Scientist: The target is an SRCR domain-containing protein from Holothuria leucospilota, possibly just one domain of it: MSHVLTLSIISVISVDSGSVIQDVRLVNGTSQSSGRIEVLHKGEWGTVCEDGWNLTDSNVVCRQLGYPTALETYRHAFFGEGSGFIWSNELQCIGNESFLSECKQDESRDPVCNHQQDVGVRCGSKRINVC

The starting design is a 69-residue minibinder: QPPTTPEERLAALQRELVRQKEGLERAYAWMLEMIARGPSEETKEFYVAVVALNARQYRELIEEVRAAQ

In silico complex, binder last:
Amino acid sequence: MSHVLTLSIISVISVDSGSVIQDVRLVNGTSQSSGRIEVLHKGEWGTVCEDGWNLTDSNVVCRQLGYPTALETYRHAFFGEGSGFIWSNELQCIGNESFLSECKQDESRDPVCNHQQDVGVRCGSKRINVC
Amino acid sequence: QPPTTPEERLAALQRELVRQKEGLERAYAWMLEMIARGPSEETKEFYVAVVALNARQYRELIEEVRAAQ
């Protein structure tokens, strides 16, 4: 009986890590605030495909990393090609999310991508009260 | 999948060299297109810095290939 209830509860509330972006980083940029966008998924780092990616999604990346906004999104692997998996599910960020994992996903689209299509970003400077 | 012999390692490095050369050419062409649009001087300097980073990585890979021969 407990196994049946456990399975029922798991299937109802199950959000497996298979569909969740667990973390984000910028790689191979000119500073900590720029670079190729990489996402952690199922314990592995991969890149993000330019198809379906927009500045609103980049804004969420920059905010998750502690920057106020994205200044520009880069296509065609401007910061170099990554390796590993390529995240191609279209994110539907609305712009006020604090984490990419909060954005809804459009899994009905799954374009074929390669690492020449890896996305990069330039984030704005963190607000600093100097002087 | 990973190269296990010196010959396999050299071949993998040579393939990476081709990939980085093509990537550098794409980045440079894109930078010229974007500069032609008249961005701020700060943004121009940013594009140049990214292309320079790509170029340095390419030169370092050339040396790695040379050392593996």

Where do they meet?

Colleague: All the structures and binding effects here are predicted, not measured. Two binder helices lie across target strands and loops. The binder's A27, W30, F46, Y47 and V50 cover an aromatic patch formed by target Y74, F78 and F79. Around it, binder R26 pairs with target E81, binder E42 and T43 engage target R122, and binder Y47, N54 and Q57 hydrogen-bond to the target's E72, F78 backbone and N28, respectively.

Scientist: Does swapping the binder's A to H at position 49 render it less effective?

Colleague: Yes, it is predicted to be far less effective. A49 only grazes target T30, and with histidine no reliable binding arrangement emerges. The ring may fit poorly there, though so slight a contact explains little.

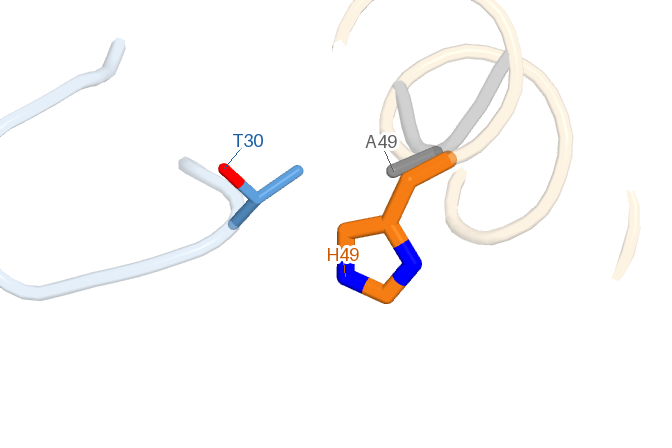
A to H at position 49, overlaid on the earlier pose, with the old side chain gray, the new one orange and target T30 blue. These views use one predicted model apiece and draw its polar contacts as dashes; the description keeps to bonds found in a majority of the models.

Scientist: With R to H at position 19, M to V at 34 and E to D at 42, would binding remain the same?

Colleague: No, predicted binding would fall sharply. Binder R19 and M34 just brush target E81 and E72, while E42 forms a salt bridge with target R122. The shorter aspartate might not reach, but the mutant's placement is uncertain and no swap can be singled out.

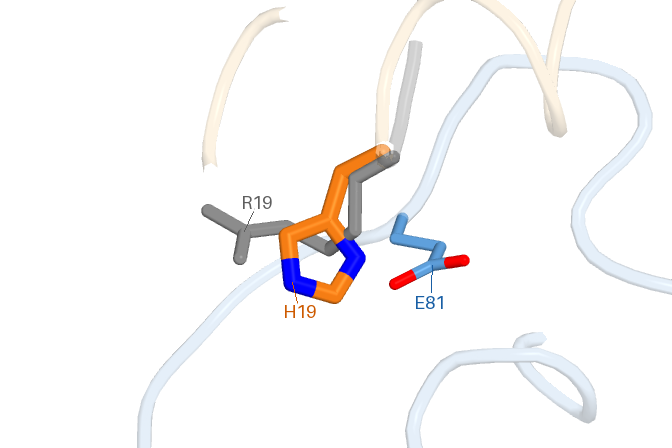
R to H at position 19 near target E81, overlaid on the earlier pose.

Scientist: Would R to S at position 19, A to R at 27 and R to F at 59 make the binder better?

Colleague: Probably not; it looks far worse, with no dependable modelled complex. Binder R19 and R59 contribute little contact, but A27 sits against target F78. Arginine could crowd that spot, although the other swaps may matter too.

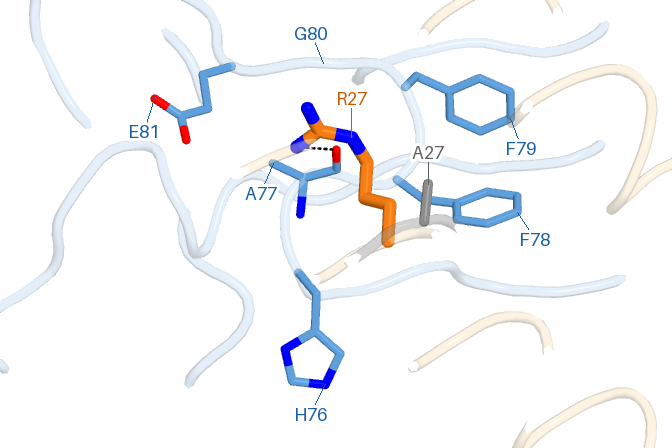
A to R at position 27 beside target residues H76 through E81.

Scientist: Is binding diminished with R to M at position 26, F to M at 46 and L to F at 53?

Colleague: Yes, greatly, in the prediction, and the binder finds no clear position. Binder L53 is marginal to the interface, but the mutant gives up both the charge that pairs with target E81 and the ring that rests against target S34, Y74, F79 and R122. Either loss could be costly.

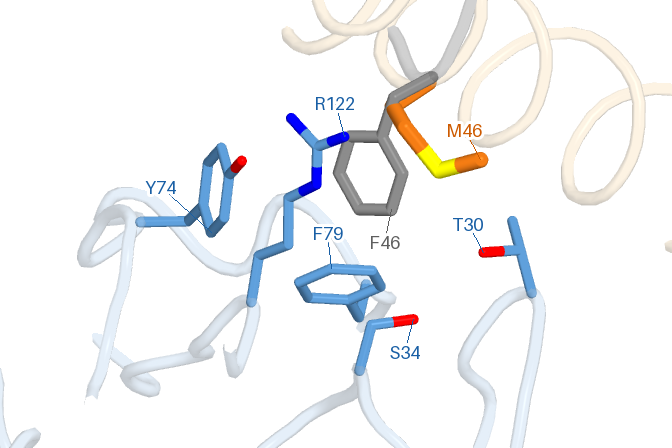
F to M at position 46 among target Y74, F79 and R122, overlaid on the earlier pose.

Scientist: Does N to E at position 54 hurt binding?

Colleague: Yes, it hurts predicted binding badly, leaving no trustworthy complex. Binder N54 hydrogen-bonds to the backbone of target F78. Asparagine's amide can donate a hydrogen bond and charged glutamate cannot, which may be the problem.

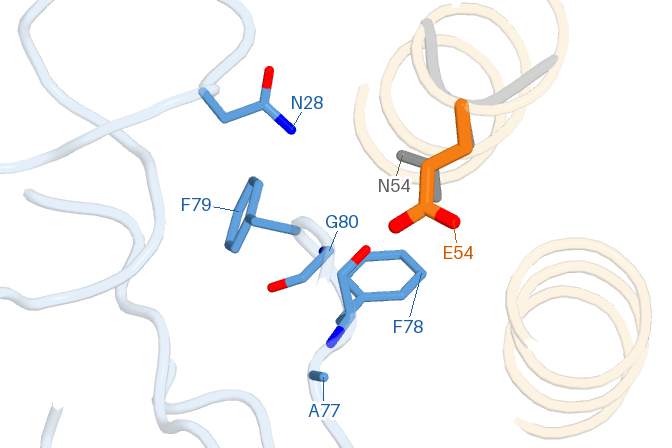
N to E at position 54 near target N28 and F78, overlaid on the earlier pose.

Scientist: Does Y to F at position 47 render the binder less effective?

Colleague: Yes, it is expected to bind far less well. Binder Y47 lies against target Y74 and F78 and hydrogen-bonds to target E72. Phenylalanine lacks only the hydroxyl, yet the mutant has no settled placement, suggesting that this bond matters.

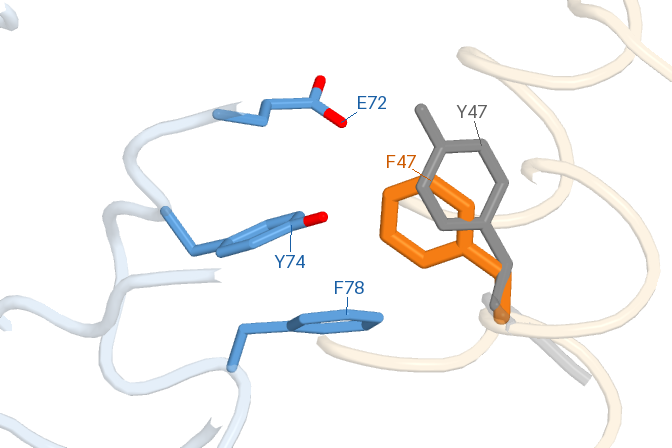
Y to F at position 47 beside target E72, Y74 and F78, overlaid on the earlier pose.

Scientist: If M to L at position 34 were the only difference, would binding remain the same?

Colleague: No, predicted binding would increase, and this mutant becomes the current lead. Methionine hardly reaches target E72, whereas leucine nestles against target Y74 and F78. Its branched, nonpolar shape seems to suit those rings. Elsewhere, binder R19 now leans on target E81, and binder R26 meets target H76 and hydrogen-bonds to its backbone, while binder W30 loses touch with target Y74.

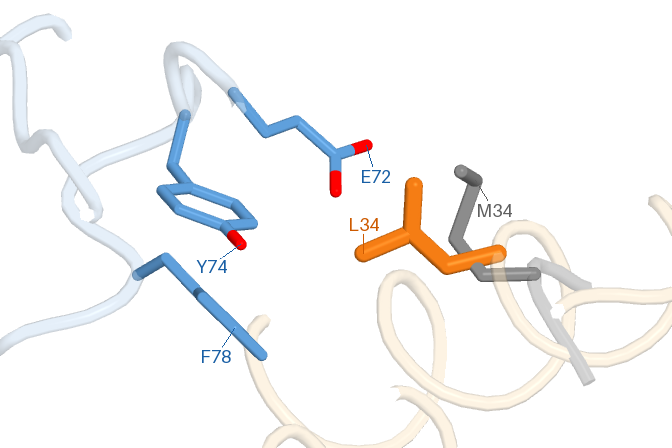
M to L at position 34 with target E72, Y74 and F78.

Scientist: Would R to S at position 19, A to L at 27 and V to A at 50 improve on that?

Colleague: Probably not; predicted binding is much worse and the docking unclear. In the current lead, R19 touches target E81, A27 target F78, and V50 target F78 and F79. Enlarging one side chain over the aromatic patch while shrinking another may spoil the fit, but the effects aren't separable.

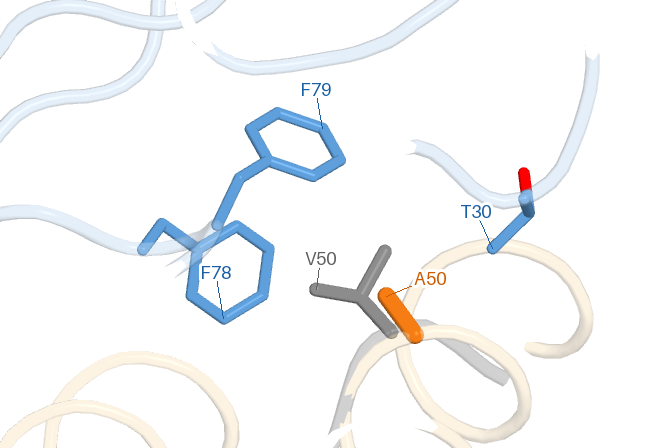
V to A at position 50 near target T30, F78 and F79, overlaid on the earlier pose.

Scientist: Is binding diminished with Y to H at position 47?

Colleague: Yes, computed binding is severely diminished, with no convincing arrangement. Histidine can hydrogen-bond, but it is probably too short to reach target E72 while covering target Y74 and F78. Together with the phenylalanine result, this suggests the site needs both tyrosine's reach and its hydroxyl.

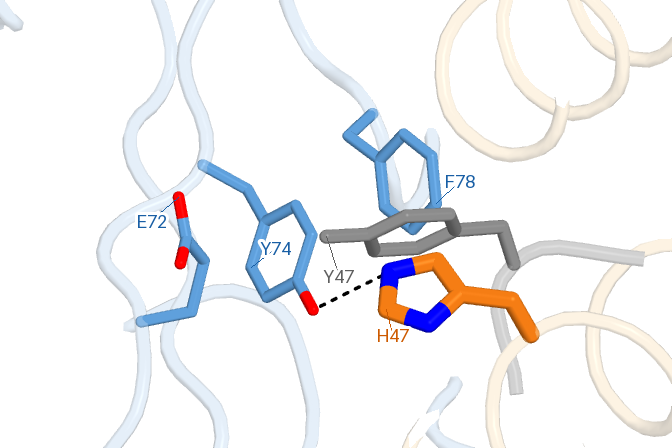
Y to H at position 47 with target E72, Y74 and F78.

Scientist: Do W to F at position 30, L to E at 34 and E to P at 42 hurt binding?

Colleague: Yes, the predicted damage is large, and the complex is unresolved. Binder W30 lies on target H76 and F78, which a smaller ring may cover poorly. Glutamate at 34 would bring charge to the aromatic patch, and proline removes the salt bridge to target R122 and may disturb the helix. Any of these could contribute.

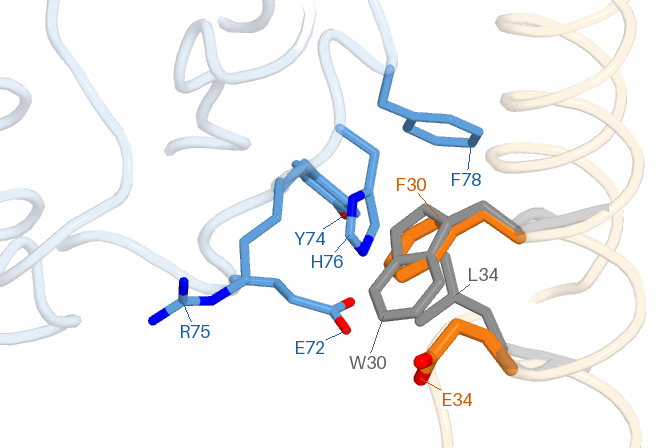
W to F at position 30 and L to E at 34 near target Y74, H76 and F78, overlaid on the earlier pose.

Scientist: Do W to M at position 30, L to N at 53 and R to E at 59 render the binder less effective?

Colleague: No, it is predicted to be more effective, so these swaps join L34 in the current lead. Flexible M30 keeps tryptophan's contacts with target H76 and F78 and adds target Y74. Where L53 merely rests on target N28 and G29, N53 hydrogen-bonds to N28. Position 59 has no lasting contact either way.

Binder F46 also gains target T30. Meanwhile, binder E42 loses its salt bridge to target R122, and binder Y47 and V51 stop packing against target E72 and F78, respectively. Better aromatic coverage and the new hydrogen bond may outweigh those losses, but no single swap can take the credit.

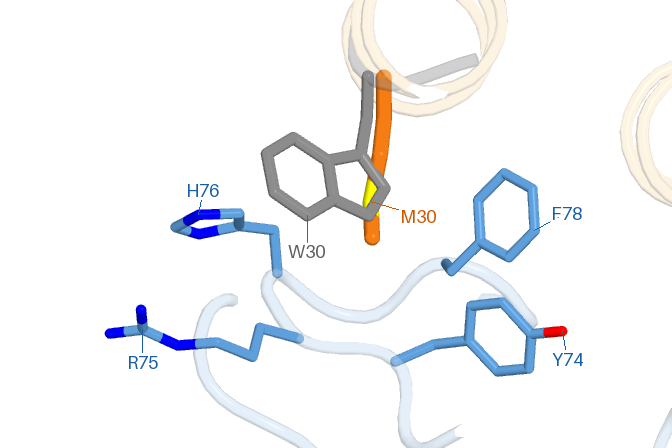
W to M at position 30 with target Y74, R75, H76 and F78.

Scientist: If A to Q at position 49 were the only difference from the current lead, would binding remain the same?

Colleague: Yes, predicted binding would be about the same, so alanine stays. Glutamine makes fuller contact with target T30, to no evident benefit. Its flexibility may let it fit where histidine's ring doesn't, though those mutants also differ elsewhere.

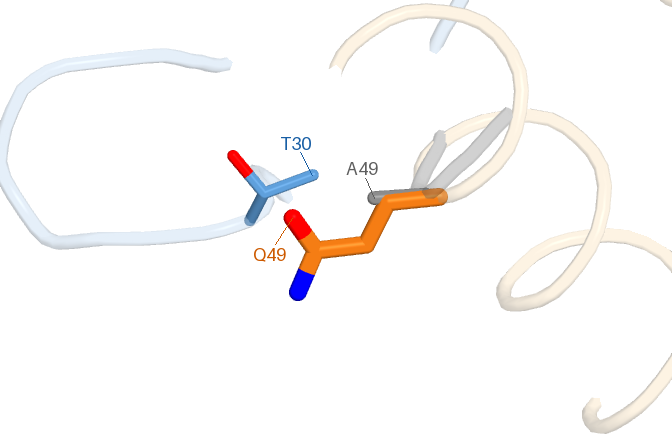
A to Q at position 49 beside target T30.

Scientist: Would A to I at position 27, L to F at 34 and V to L at 50 make the binder better?

Colleague: Probably not; it looks far worse in the prediction and cannot be placed reliably. All three binder positions already touch target F78, so enlarging them together may overfill the space around that ring.

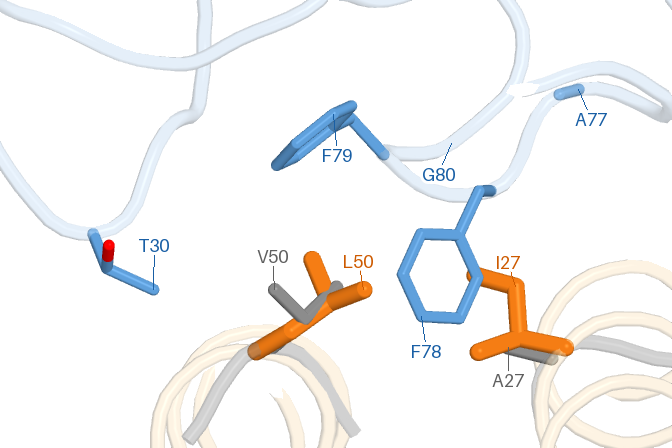
V to L at position 50 and A to I at 27 near target F78 and F79, overlaid on the earlier pose.

Scientist: Is binding diminished with A to V at position 27, T to I at 43 and V to A at 50?

Colleague: Yes, modelled binding drops steeply, without a credible complex. Isoleucine lacks the hydroxyl that suits binder T43 to bonding with target R122, and the other swaps reshape the surface facing target F78. Their individual costs are unknown.

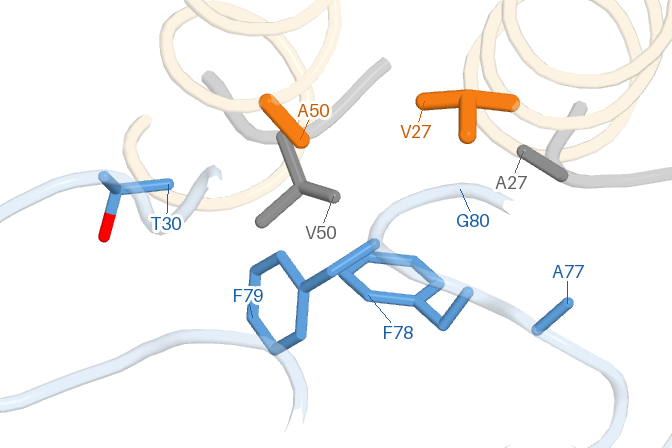
V to A at position 50 and A to V at 27 with target T30, F78 and F79.

Scientist: Does F to M at position 46, on its own, hurt binding?

Colleague: Yes, it hurts predicted binding greatly. Phenylalanine touches target T30, S34, Y74, F79 and R122, whereas methionine keeps only R122. Binder T43 also loses its hydrogen bond to that arginine, and a new salt bridge from binder R37 to target E72 doesn't compensate. A slender chain apparently cannot replace the broad ring.

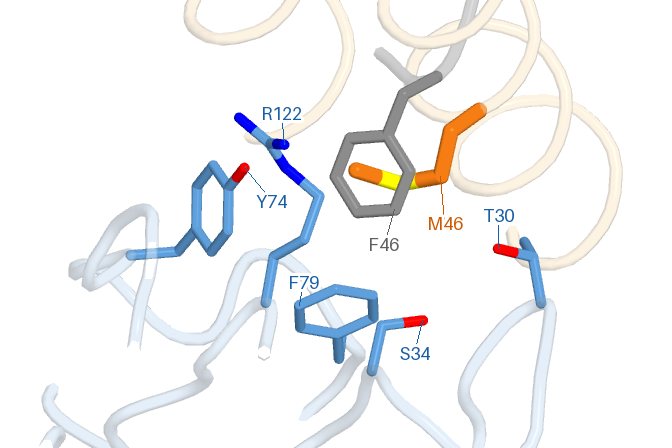
F to M at position 46 among target T30, S34, Y74, F79 and R122.

Scientist: Does F to H at position 46 render the binder less effective?

Colleague: Yes, far less effective, as computed. Histidine stays against target F79 and R122 and hydrogen-bonds to target Y74, and binder Y47 regains its packing with target E72. But the contacts with target T30 and S34 are gone. Filling this space with a larger, nonpolar ring seems to matter more than adding a hydrogen bond.

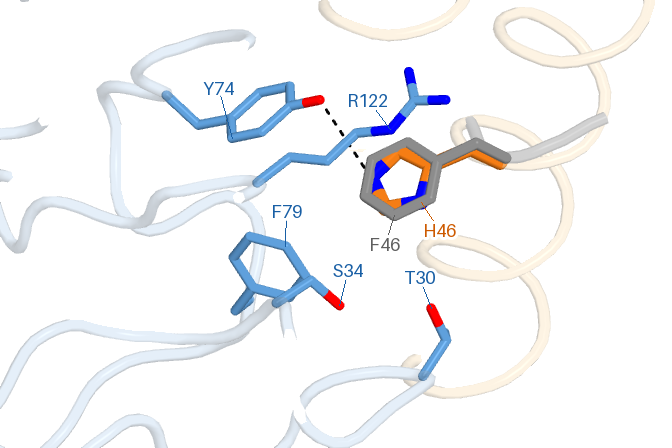
F to H at position 46 among target T30, S34, Y74, F79 and R122.

Scientist: With R to Y at position 26, A to P at 27 and F to I at 46, would binding remain the same?

Colleague: No, it is expected to fall heavily, with no well-defined complex. Tyrosine cannot keep the salt bridge to target E81, proline may kink the helix beside target F78, and isoleucine lacks phenylalanine's flat face. All are plausible causes.

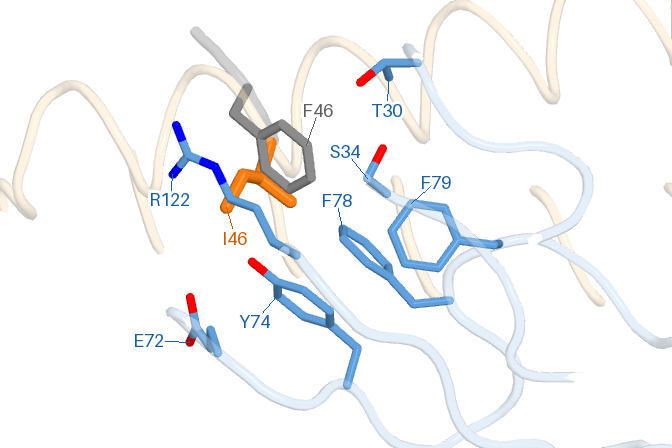
F to I at position 46 near target Y74, F79 and R122, overlaid on the earlier pose.

Scientist: Would A to V at position 27, T to Q at 43 and F to E at 46 make the binder better?

Colleague: Probably not; the prediction is much worse and the placement doubtful. Glutamate might seem a natural partner for target R122, but it sacrifices the ring against target Y74 and F79. The other swaps may also upset contacts with target F78 and R122.

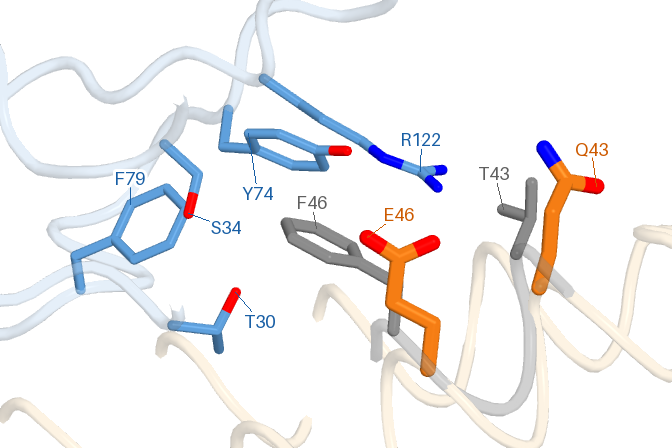
F to E at position 46 and T to Q at 43 near target Y74, F79 and R122, overlaid on the earlier pose.

Scientist: Which design is best overall?

Colleague: The one carrying W to M at position 30, M to L at 34, L to N at 53 and R to E at 59. It is predicted to bind far better than the start, with a confidently modelled interface: QPPTTPEERLAALQRELVRQKEGLERAYAMMLELIARGPSEETKEFYVAVVANNARQYEELIEEVRAAQ

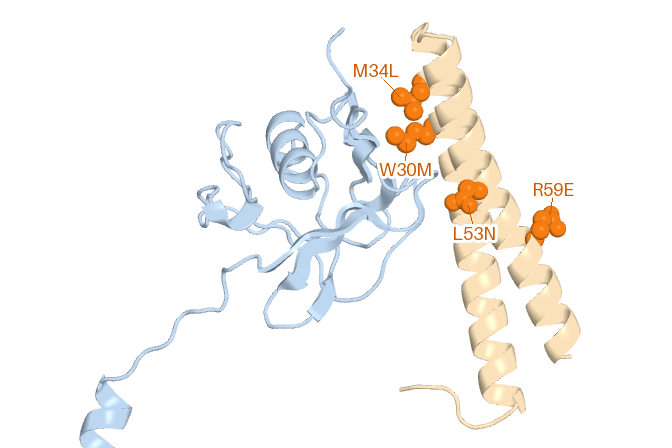
The final complex, with the target pale blue, the binder pale orange and the side chains that differ from the start as orange spheres.

Scientist: So what does this target want from a binder?

Colleague: The predictions favor closely fitted nonpolar side chains over target Y74, F78 and F79. Single swaps support the binder's F46 as a broad ring, Y47 as a ring whose hydroxyl reaches target E72, and L34 as a branched hydrophobe. Small A27, flexible M30 and compact V50 complete that surface, though their evidence comes from combined swaps.

At the rim, they favor matched polar groups, most clearly binder N54's amide against the target's F78 backbone. The best design also has R26 paired with target E81, T43 with target R122, and N53 and Q57 with target N28. The predictions argue against replacing binder F46 or Y47, putting glutamate at 54 or histidine at 49, and, more tentatively, crowding target F78, bringing charge onto the aromatic patch or introducing proline into the helices.